# Fitting an antibody Fv to NrdH-redoxin

The binder, an antibody Fv, covers a helix of NrdH-redoxin and the loops beside it. This surface mixes charged and polar side chains with nonpolar ones. All structures and binding outcomes here are computed predictions, not experimental findings.

Target: MTIYTSPSCTNCQALKAYLKNKGIDFKEIDVSIDQDAFSKVVIKTKKMELPIIEYKDKYLVGFNINEIEKLYE

Starting Fv: VH: QVQLQESGPGLVKPSETLSLTCTVSGGSINIENVAWGWIRQPPGKGLEWIGSIEYDGNTNYNPSLKSRVTISVDTSKNQFSLKMNSMTAADTAVYYCARGLLFVSLDSDDPFTAYVNYWGQGTLVTVSS VL: QSALTQPPSVSGAPGQRVAISCTGSSANIGDGNYVHWYQQLPRTAPKLLIYGNHFKTSGVPDRFSGSQSGTSASLVITGLQPEDEADYFCQSYDDKLDANVFGTGTKVTVL

Predicted structure:
């Protein structure tokens, strides 16, 4: 699982806390540093919004627990 | 870190063709999701987008300049270039080369330059007889 | 007429708040058309400050923030510092012109 975040993003901090509590391993990409990676993922989501979750070629924009849990079904 | 450097003549005669080259270092020009662009700024004035080229040769030009602008890429030299014909005094400006990141909107599958994350230092081009 | 209009200048004393507007239209701000901001220090090239309305590049101080509402965007500097004296340009894509457009530019003066 790869997540796209920024330091000033409140929902990004909430996402990280949720994933850690569930014991889900993730790679974090800080978009304030890596604009190239953000540009590539945004071409797929068509929205410049955070957080973004990438898992097995699926993309979720925002922090929604129900949608995250569907990724593991 | 990517760096961009403009090169070319600082003086162009009226009606002649401007030719500028941008050399890219610290990264490859042969990269997806990037547009290699030119932006100009008349002395003491604002910024104007001229156009861009992707590594595969796809170009996008400012419609107000399109009839006299050609942008090309040379991946073997890690360079891209600007040619602008029929220069006039109104074309006197600092010319910047630029690295732009692409975006695709909800209503289109055609990418366009979203924002510029790296700028060259700029080169002044004066159009004078 | 520029597609994106900014005030020509704003000023403030150190520590004060200044705001720079970027006024556009439905063709260039909002509904998938994001606003980006560049800082141009005297006699230098512009550099990216904010992209996607409000995302800051690494190293941009917390006192800078961006926002978008309707067909307008705003760059706000809280706690103005002498080093913030520069020209600021907004930028977006204009769907009618099929072109990237820059705002008219705003000079920030620190008193």
């Amino acid at each position: 699982m790869t997540i796209y975040t920024s330091p000033s993003c409140t929902n990004c901090q909430a996402l990280k806390a949720y994933l850690k509590n569930k014991g889900i391993d993730f790679k974090e990409i800080d978009v304030s540093i890596d604009q190239d990676a953000f540009s590539k993922v945004v071409i797929k989501t068509k929205k410049m919004e955070l957080p973004i979750i990438e898992y097995k070629d699926k993309y979720l924009v925002g922090f929604n627990i129900n949608e995250i849990e569907k990724l593991y079904e | 870190q990517v760096q961009l450097q403009e090169s070319g003549p600082g003086l162009v005669k009226p009606s002649e063709t401007l030719s500028l080259t941008c050399t890219v270092s610290g990264g490859s020009i042969n990269i997806e999701n990037v547009a290699w662009g030119w932006i100009r700024q008349p002395p003491g004035k604002g910024l104007e987008w001229i156009g861009s080229i992707e590594y595969d040769g796809n170009t996008n030009y400012n419609p107000s300049l399109k009839s006299r602008v050609t942008i090309s890429v040379d991946t073997s030299k890690n360079q891209f270039s600007l040619k602008m014909n029929s220069m006039t005094a109104a074309d006197t400006a600092v010319y910047y080369c630029a690295r732009g990141l692409l975006f695709v909107s909800l209503d289109s599958d055609d990418p366009f330059t979203a924002y510029v994350n790296y700028w060259g230092q700029g080169t002044l081009v004066t159009v004078s007889s | 007429q520029s597609a994106l209009t900014q005030p020509p200048s704003v000023s403030g004393a150190p520590g004060q708040r200044v705001a720079i507007s970027c006024t556009g239209s439905s063709a260039n701000i909002g509904d998938g058309n994001y606003v980006h901001w560049y800082q141009q220090l005297p006699r230098t090239a512009p550099k990216l400050l904010i992209y996607g309305n409000h995302f800051k590049t690494s190293g941009v101080p917390d006192r800078f923030s961006g926002s978008q509402s309707g067909t307008s965007a705003s760059l706000v500097i809280t706690g103005l510092q002498p080093e913030d004296e520069a020209d600021y340009f907004c930028q977006s894509y204009d769907d009618k012109l099929d072109a990237n457009v820059f705002g008219t530019g705003t000079k920030v003066t620190v008193l």

Numbering runs sequentially along each chain and follows no antibody scheme. Binder residues are marked VH or VL; contact partners without a mark belong to the target. Each step edits the incumbent, the best design so far.

## Step 1

If we put arginine in place of VL Lys56, do we lose affinity? Yes, predicted affinity falls.

Lysine, in CDR-L2, only grazes Ser32. Arginine keeps the positive charge and also brushes Ser8, while elsewhere VH Asn117 loses its hydrogen bond to Asp36. These contacts offer no firm explanation, and the starting design remains the incumbent.

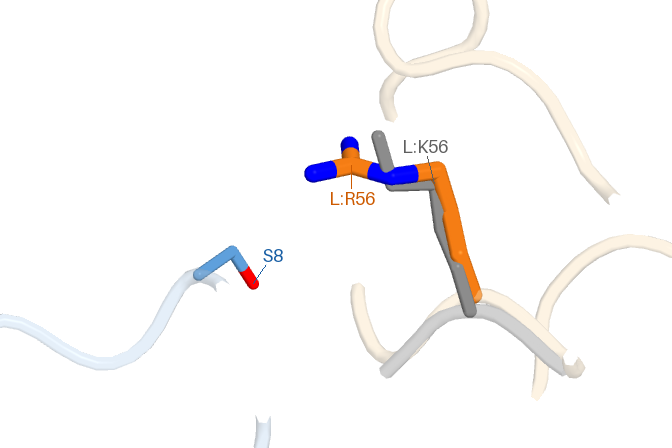
Arginine in place of VL Lys56 near Ser8, with the old side chain gray, the new one orange and target residues blue. Here and below, any dashes link polar atoms that lie close in one sampled model; a bond that most other predictions lack is treated as absent in the text.

## Step 2

Is a variant with glutamine in place of VH Arg99, phenylalanine in place of VH Leu101 and glutamate in place of VL Gly52 a downgrade? Yes, a large predicted downgrade.

In the incumbent's CDR-H3, the arginine forms a salt bridge with Asp36 and the leucine rests against Gln35, Asp36 and Ser39. The glycine just reaches Met48. The variant cannot be placed reliably on the target. Neutral glutamine cannot make the salt bridge, and the other edits add bulk, so any of them could be responsible.

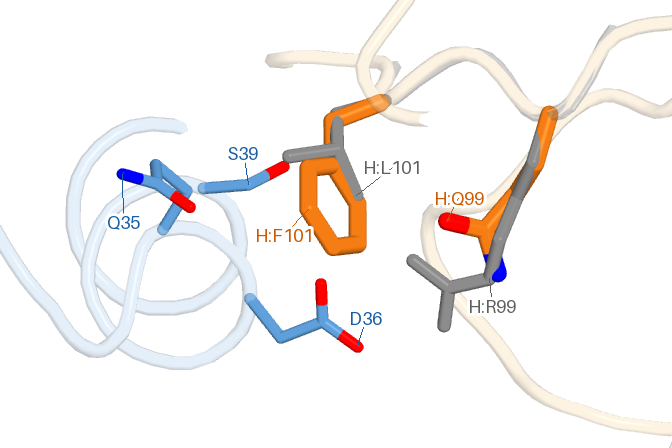
VH Gln99 and VH Phe101, overlaid on the earlier design's pose beside Gln35, Asp36 and Ser39.

## Step 3

With leucine in place of VH Phe103 and tyrosine in place of VL Phe55, is binding better, worse or the same? Worse, by prediction.

At VH 103, leucine keeps Val42 and Met48 but gives up Lys46. At VL 55, tyrosine keeps Glu49 and Leu50 and hydrogen-bonds to the Leu50 backbone, but leaves Phe38 and Met48. The bond from VH Asn117 to Asp36 also disappears. Lost packing may outweigh the new bond, though neither edit is isolated.

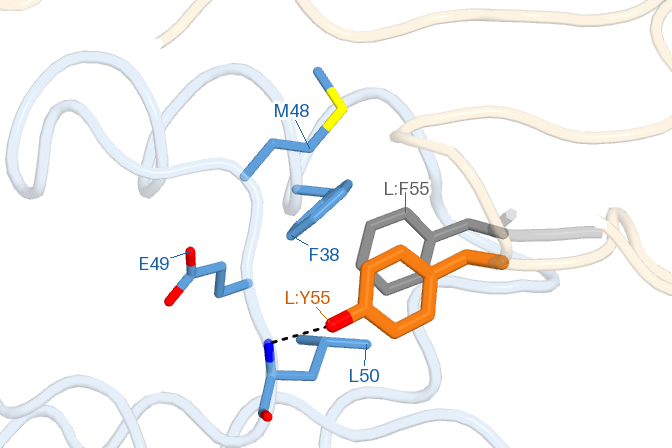
Tyrosine in place of VL Phe55, with Phe38, Met48, Glu49 and Leu50.

## Step 4

Does binding rise with glutamine in place of VH Leu102? No, it is predicted to fall.

This CDR-H3 residue bonds to Ser39 through its own backbone, and glutamine does likewise. However, VL His36 loses contact with Met48. Leucine may help the loop hold its shape in a way that a polar side chain does not.

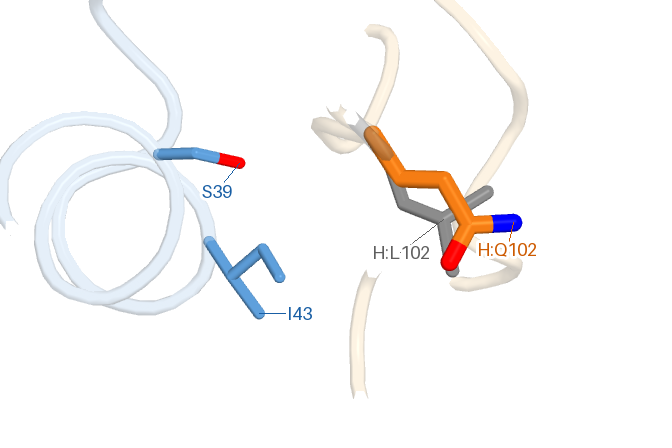
Glutamine in place of VH Leu102, with Ser39 and Ile43.

## Step 5

Is the binder improved by histidine in place of VH Asn33, histidine in place of VH Tyr55 and arginine in place of VL Lys56? It appears so in the model, and this variant becomes the incumbent.

In CDR-H1, asparagine lies against Lys40 and Ile43. Histidine keeps Lys40 and trades Ile43 for packing and a hydrogen bond with Asp36, a natural partner for its ring NH. VH Phe103 also gains Lys47. VH 55 makes no lasting contact before or after, and the VL arginine again brushes Ser8 and Ser32.

VH Asn117 loses Asp36 as in step 1, so that loss need not be decisive. VH His33 is a plausible source of the gain, but it is not tested alone.

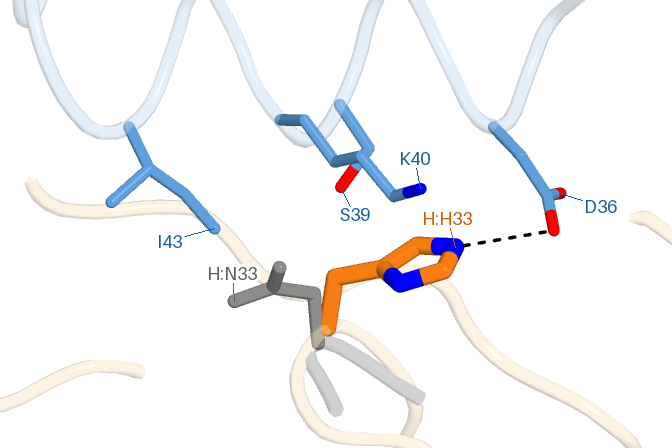
Histidine in place of VH Asn33, with Asp36, Ser39, Lys40 and Ile43.

## Step 6

If we put arginine in place of VH Glu54 and glutamate in place of VH Asp110, do we lose affinity? No, we are predicted to gain it, and both edits join the incumbent.

One reverses a charge in CDR-H2, and the other lengthens an acid in CDR-H3. Neither position holds a steady contact with the target in either design, so contacts do not explain the gain.

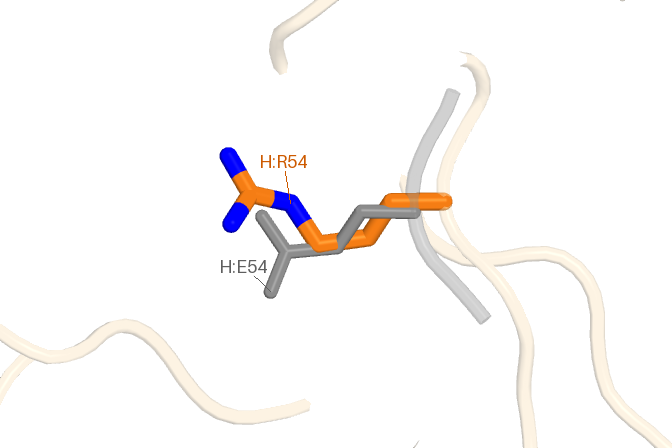
Arginine in place of VH Glu54, with no target residue close enough to draw.

## Step 7

Should proline in place of VL Thr57 be considered a downgrade? No, the model sees essentially a lateral move.

Both residues only skim Ser32 and Gln35. CDR-L2 seems to tolerate the stiffer backbone, but the incumbent keeps its threonine.

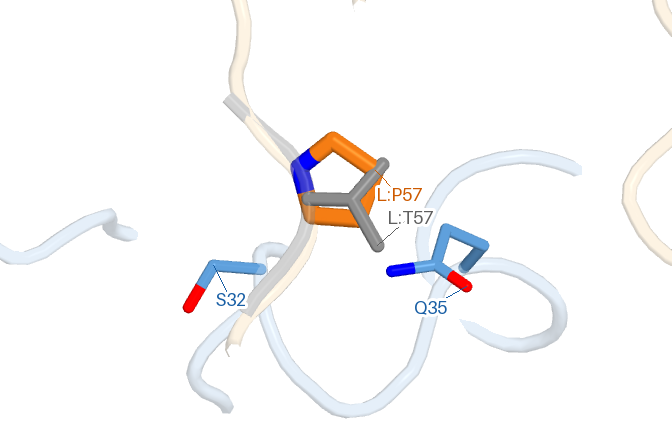
Proline in place of VL Thr57, with Ser32 and Gln35.

## Step 8

Is binding better, worse or the same with aspartate in place of VH Tyr115 and leucine in place of VL Ser58? Much worse, the model predicts.

Aspartate exchanges the tyrosine's packing on Met48 for a hydrogen bond to Gln35. Serine makes a backbone-to-backbone bond with Ser32 and sits against Ile33, whereas leucine hardly reaches either. VL Phe55 also loses Glu49. Stripping cover from methionine and loosening CDR-L2 could both contribute.

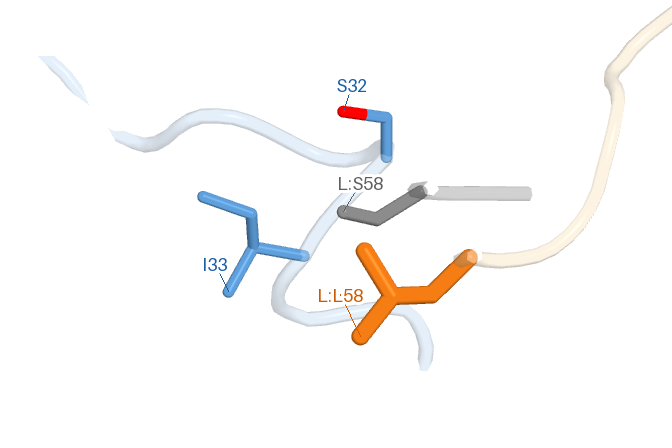
Leucine in place of VL Ser58, with Ser32 and Ile33.

## Step 9

Does binding rise with aspartate in place of VH Leu102? No, predicted binding falls steeply.

The backbone bond to Ser39 survives, but VH His33 abandons Asp36 for Ile43. Together with step 4, this suggests that a polar side chain here unsettles contacts elsewhere. A residue that binds through its backbone is not necessarily free to vary.

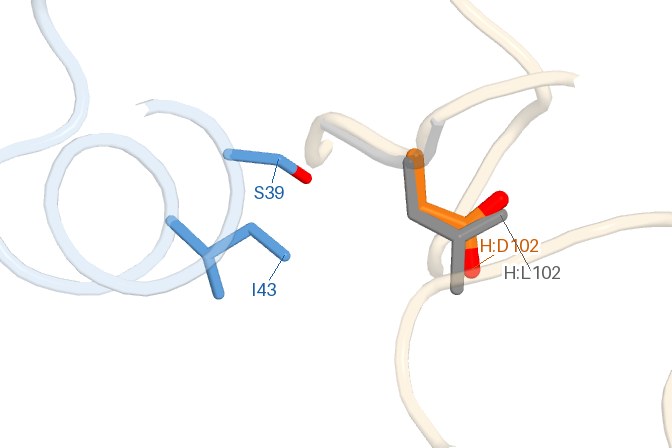
Aspartate in place of VH Leu102, with Ser39 and Ile43.

## Step 10

Is the binder improved by lysine in place of VH His33, leucine in place of VH Val104 and asparagine in place of VL Ser58? It appears not; modelled binding worsens greatly.

Despite its charge, lysine loses the histidine's hold on Asp36 and lies against Lys40 and Ile43. Leucine keeps the valine's contact with Ile43 but drops Lys46. Asparagine, like leucine at VL 58 earlier, loses the Ser32 bond and close contact with Ile33. VL Tyr51 also leaves Gln35, and VL Phe55 leaves Phe38. The losses are too widespread to assign to one edit.

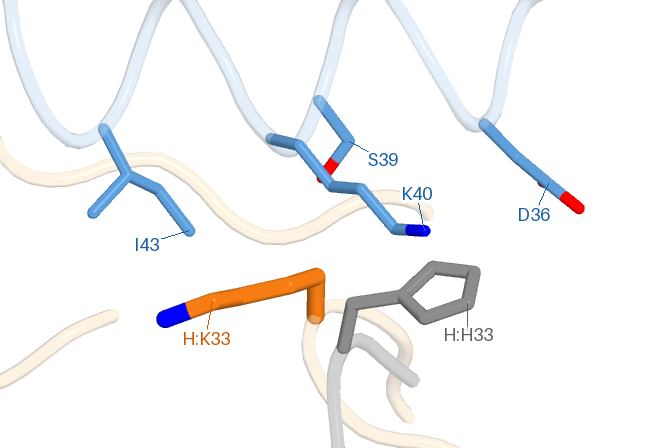
Lysine in place of VH His33, with Asp36, Ser39, Lys40 and Ile43.

## Step 11

If we put isoleucine in place of VH Leu101, do we lose affinity? Yes, computed affinity falls.

Isoleucine keeps Gln35 and Ser39 but misses Asp36. VH His33 gains a backbone bond to Ser39, and VH Tyr115 gains packing and a hydrogen bond with Gln35. Meanwhile, VL Phe55 loses Phe38 and VL Ser58 loses Ile33. The isomers differ in where they branch, so shape probably matters against this helix.

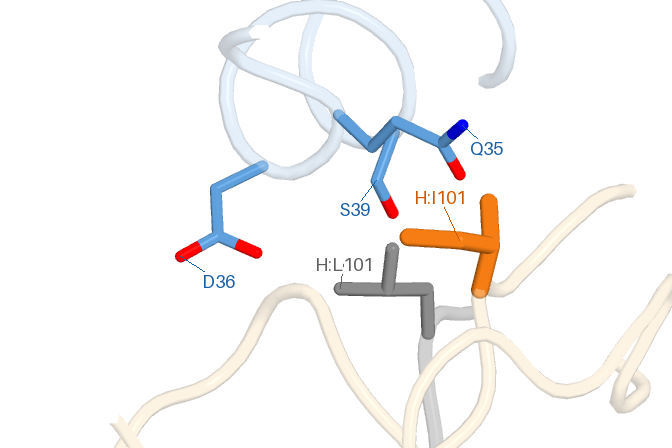
Isoleucine in place of VH Leu101, with Gln35, Asp36 and Ser39.

## Step 12

Is a variant with tyrosine in place of VH Leu101 and tryptophan in place of VL Tyr34 a downgrade? Yes, a severe one in the model.

No dependable binding arrangement emerges. In the incumbent, VL Tyr34 of CDR-L1 lies against Met48 and bonds to its backbone. Tryptophan lacks the hydroxyl, and tyrosine may fit poorly in the leucine's place on the helix. Either could be the cause.

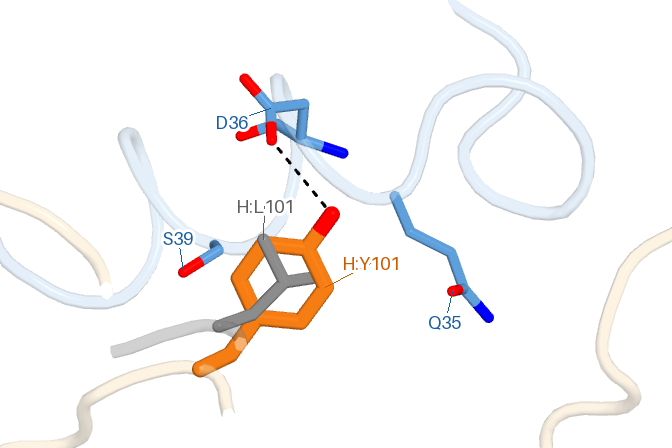
Tyrosine in place of VH Leu101, with Gln35, Asp36 and Ser39.

## Step 13

With phenylalanine in place of VH Leu101 and isoleucine in place of VH Tyr115, is binding better, worse or the same? It is predicted to be far worse.

Phenylalanine retains Gln35 and Ser39 but not Asp36, and isoleucine still meets Met48. So small a change in contacts does not account for so large a drop.

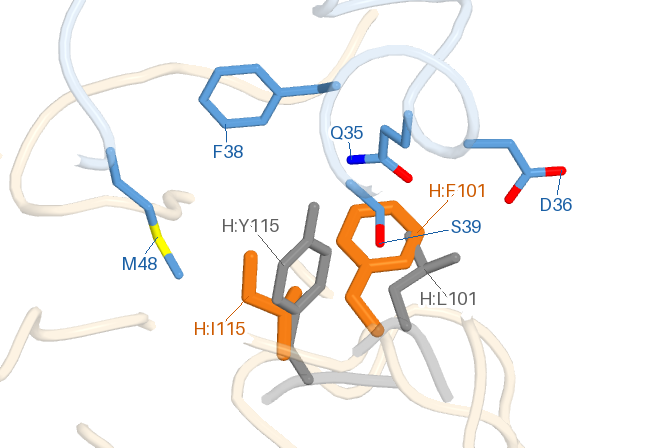
VH Phe101 and VH Ile115, with Gln35, Asp36, Phe38, Ser39 and Met48.

## Step 14

Does binding rise with phenylalanine in place of VH Leu101, tryptophan in place of VH Leu102 and serine in place of VL Gly52? No, computed binding drops sharply.

This time phenylalanine keeps the leucine's partners. Tryptophan trades the Ser39 backbone bond for packing on Ile43. Serine lies against Met48 and bonds to its backbone, while VH His33 gains Ser39 and VH Ala114 gains Met48. However, VH Val104 loses Ile43, VL Tyr51 loses Gln35, and the salt bridge from VH Asp109 to Lys46 breaks. The larger side chains may rearrange the interface at a cost the new contacts cannot repay.

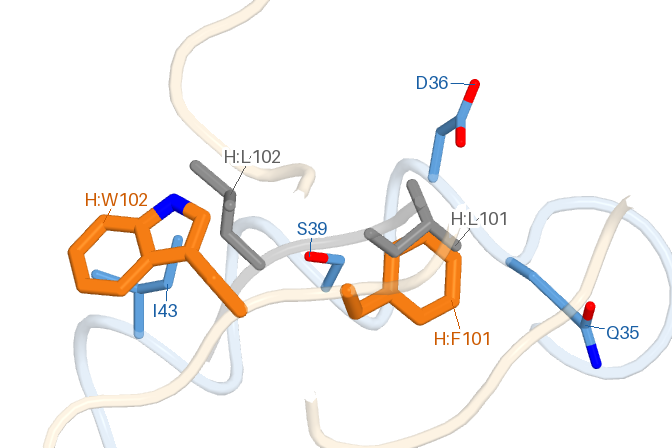
VH Phe101 and VH Trp102, with Gln35, Asp36, Ser39 and Ile43.

## Step 15

Is the binder improved by isoleucine in place of VL Phe55? It appears so: predicted binding strengthens, and the edit enters the incumbent.

Isoleucine keeps Phe38 and Leu50 while releasing Met48 and Glu49. VL Tyr34 now hydrogen-bonds to Glu49, VH Asn117 regains Asp36, and VH Tyr115 settles against Gln35. A compact nonpolar side chain may fill this patch while letting other residues seat better. The tyrosine of step 3, by contrast, loses Phe38.

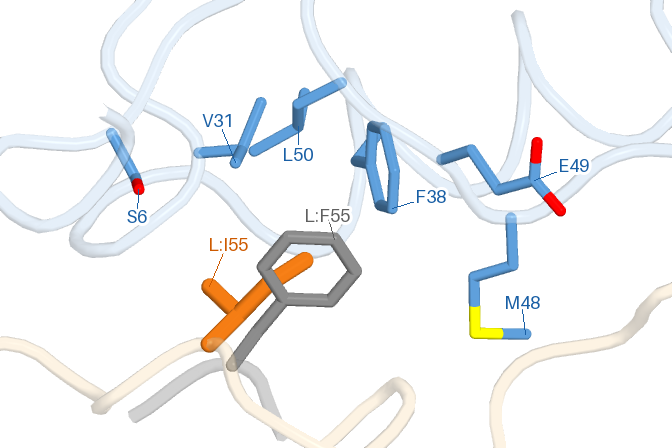
Isoleucine in place of VL Phe55, with Ser6, Val31, Phe38, Met48, Glu49 and Leu50.

## Step 16

If we put asparagine in place of VL His54 and tryptophan in place of VL Tyr93, do we lose affinity? No, predicted affinity is about the same.

VL 54 only brushes Ser8 in either form, and VL 93, in CDR-L3, has no stable target contact. The incumbent stands.

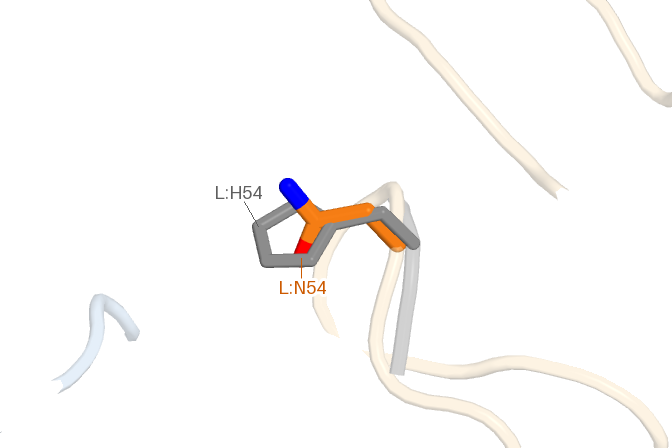
Asparagine in place of VL His54, with no target residue near enough to draw.

## What the target wants

The best design is the incumbent from step 15, predicted with a confident interface to bind far better than the start. It carries VH His33, Arg54, His55 and Glu110, and VL Ile55 and Arg56.

Final Fv: VH: QVQLQESGPGLVKPSETLSLTCTVSGGSINIEHVAWGWIRQPPGKGLEWIGSIRHDGNTNYNPSLKSRVTISVDTSKNQFSLKMNSMTAADTAVYYCARGLLFVSLDSDEPFTAYVNYWGQGTLVTVSS VL: QSALTQPPSVSGAPGQRVAISCTGSSANIGDGNYVHWYQQLPRTAPKLLIYGNHIRTSGVPDRFSGSQSGTSASLVITGLQPEDEADYFCQSYDDKLDANVFGTGTKVTVL

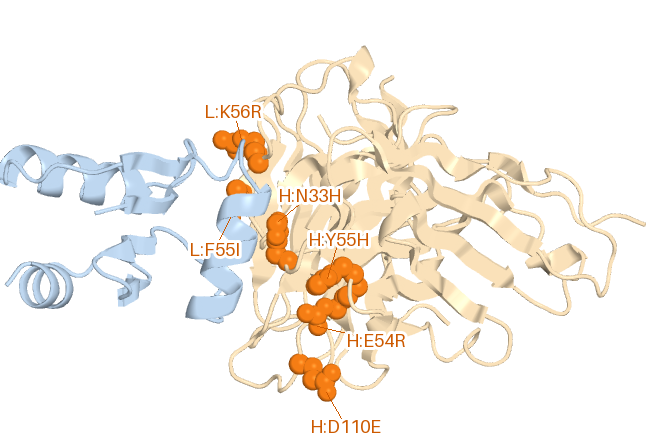
The final complex, with the target pale blue, the binder pale orange and side chains that differ from the start as orange spheres.

Along the helix, the predictions favor surrounding Asp36 with a positive charge at VH Arg99 and hydrogen-bonding side chains at VH His33 and Asn117. They favor leucine at both VH 101 and 102. Nonpolar VH Phe103, Val104 and Leu106 together cover Val42, Ile43 and the loop from Lys46 to Met48.

Met48 also sits against the rings of VH Tyr115, VL Tyr34 and VL His36. Phe38 and Leu50 suit a compact hydrophobe at VL 55. Framework VL Tyr51 and small VL Ser58 bond to the backbone of Val31 and Ser32, respectively.

The predictions argue against isoleucine at VH 101 and polar side chains at VH 102. Aromatic rings at VH 101 and larger residues at VL 58 also look unfavorable, though they appear only alongside other edits.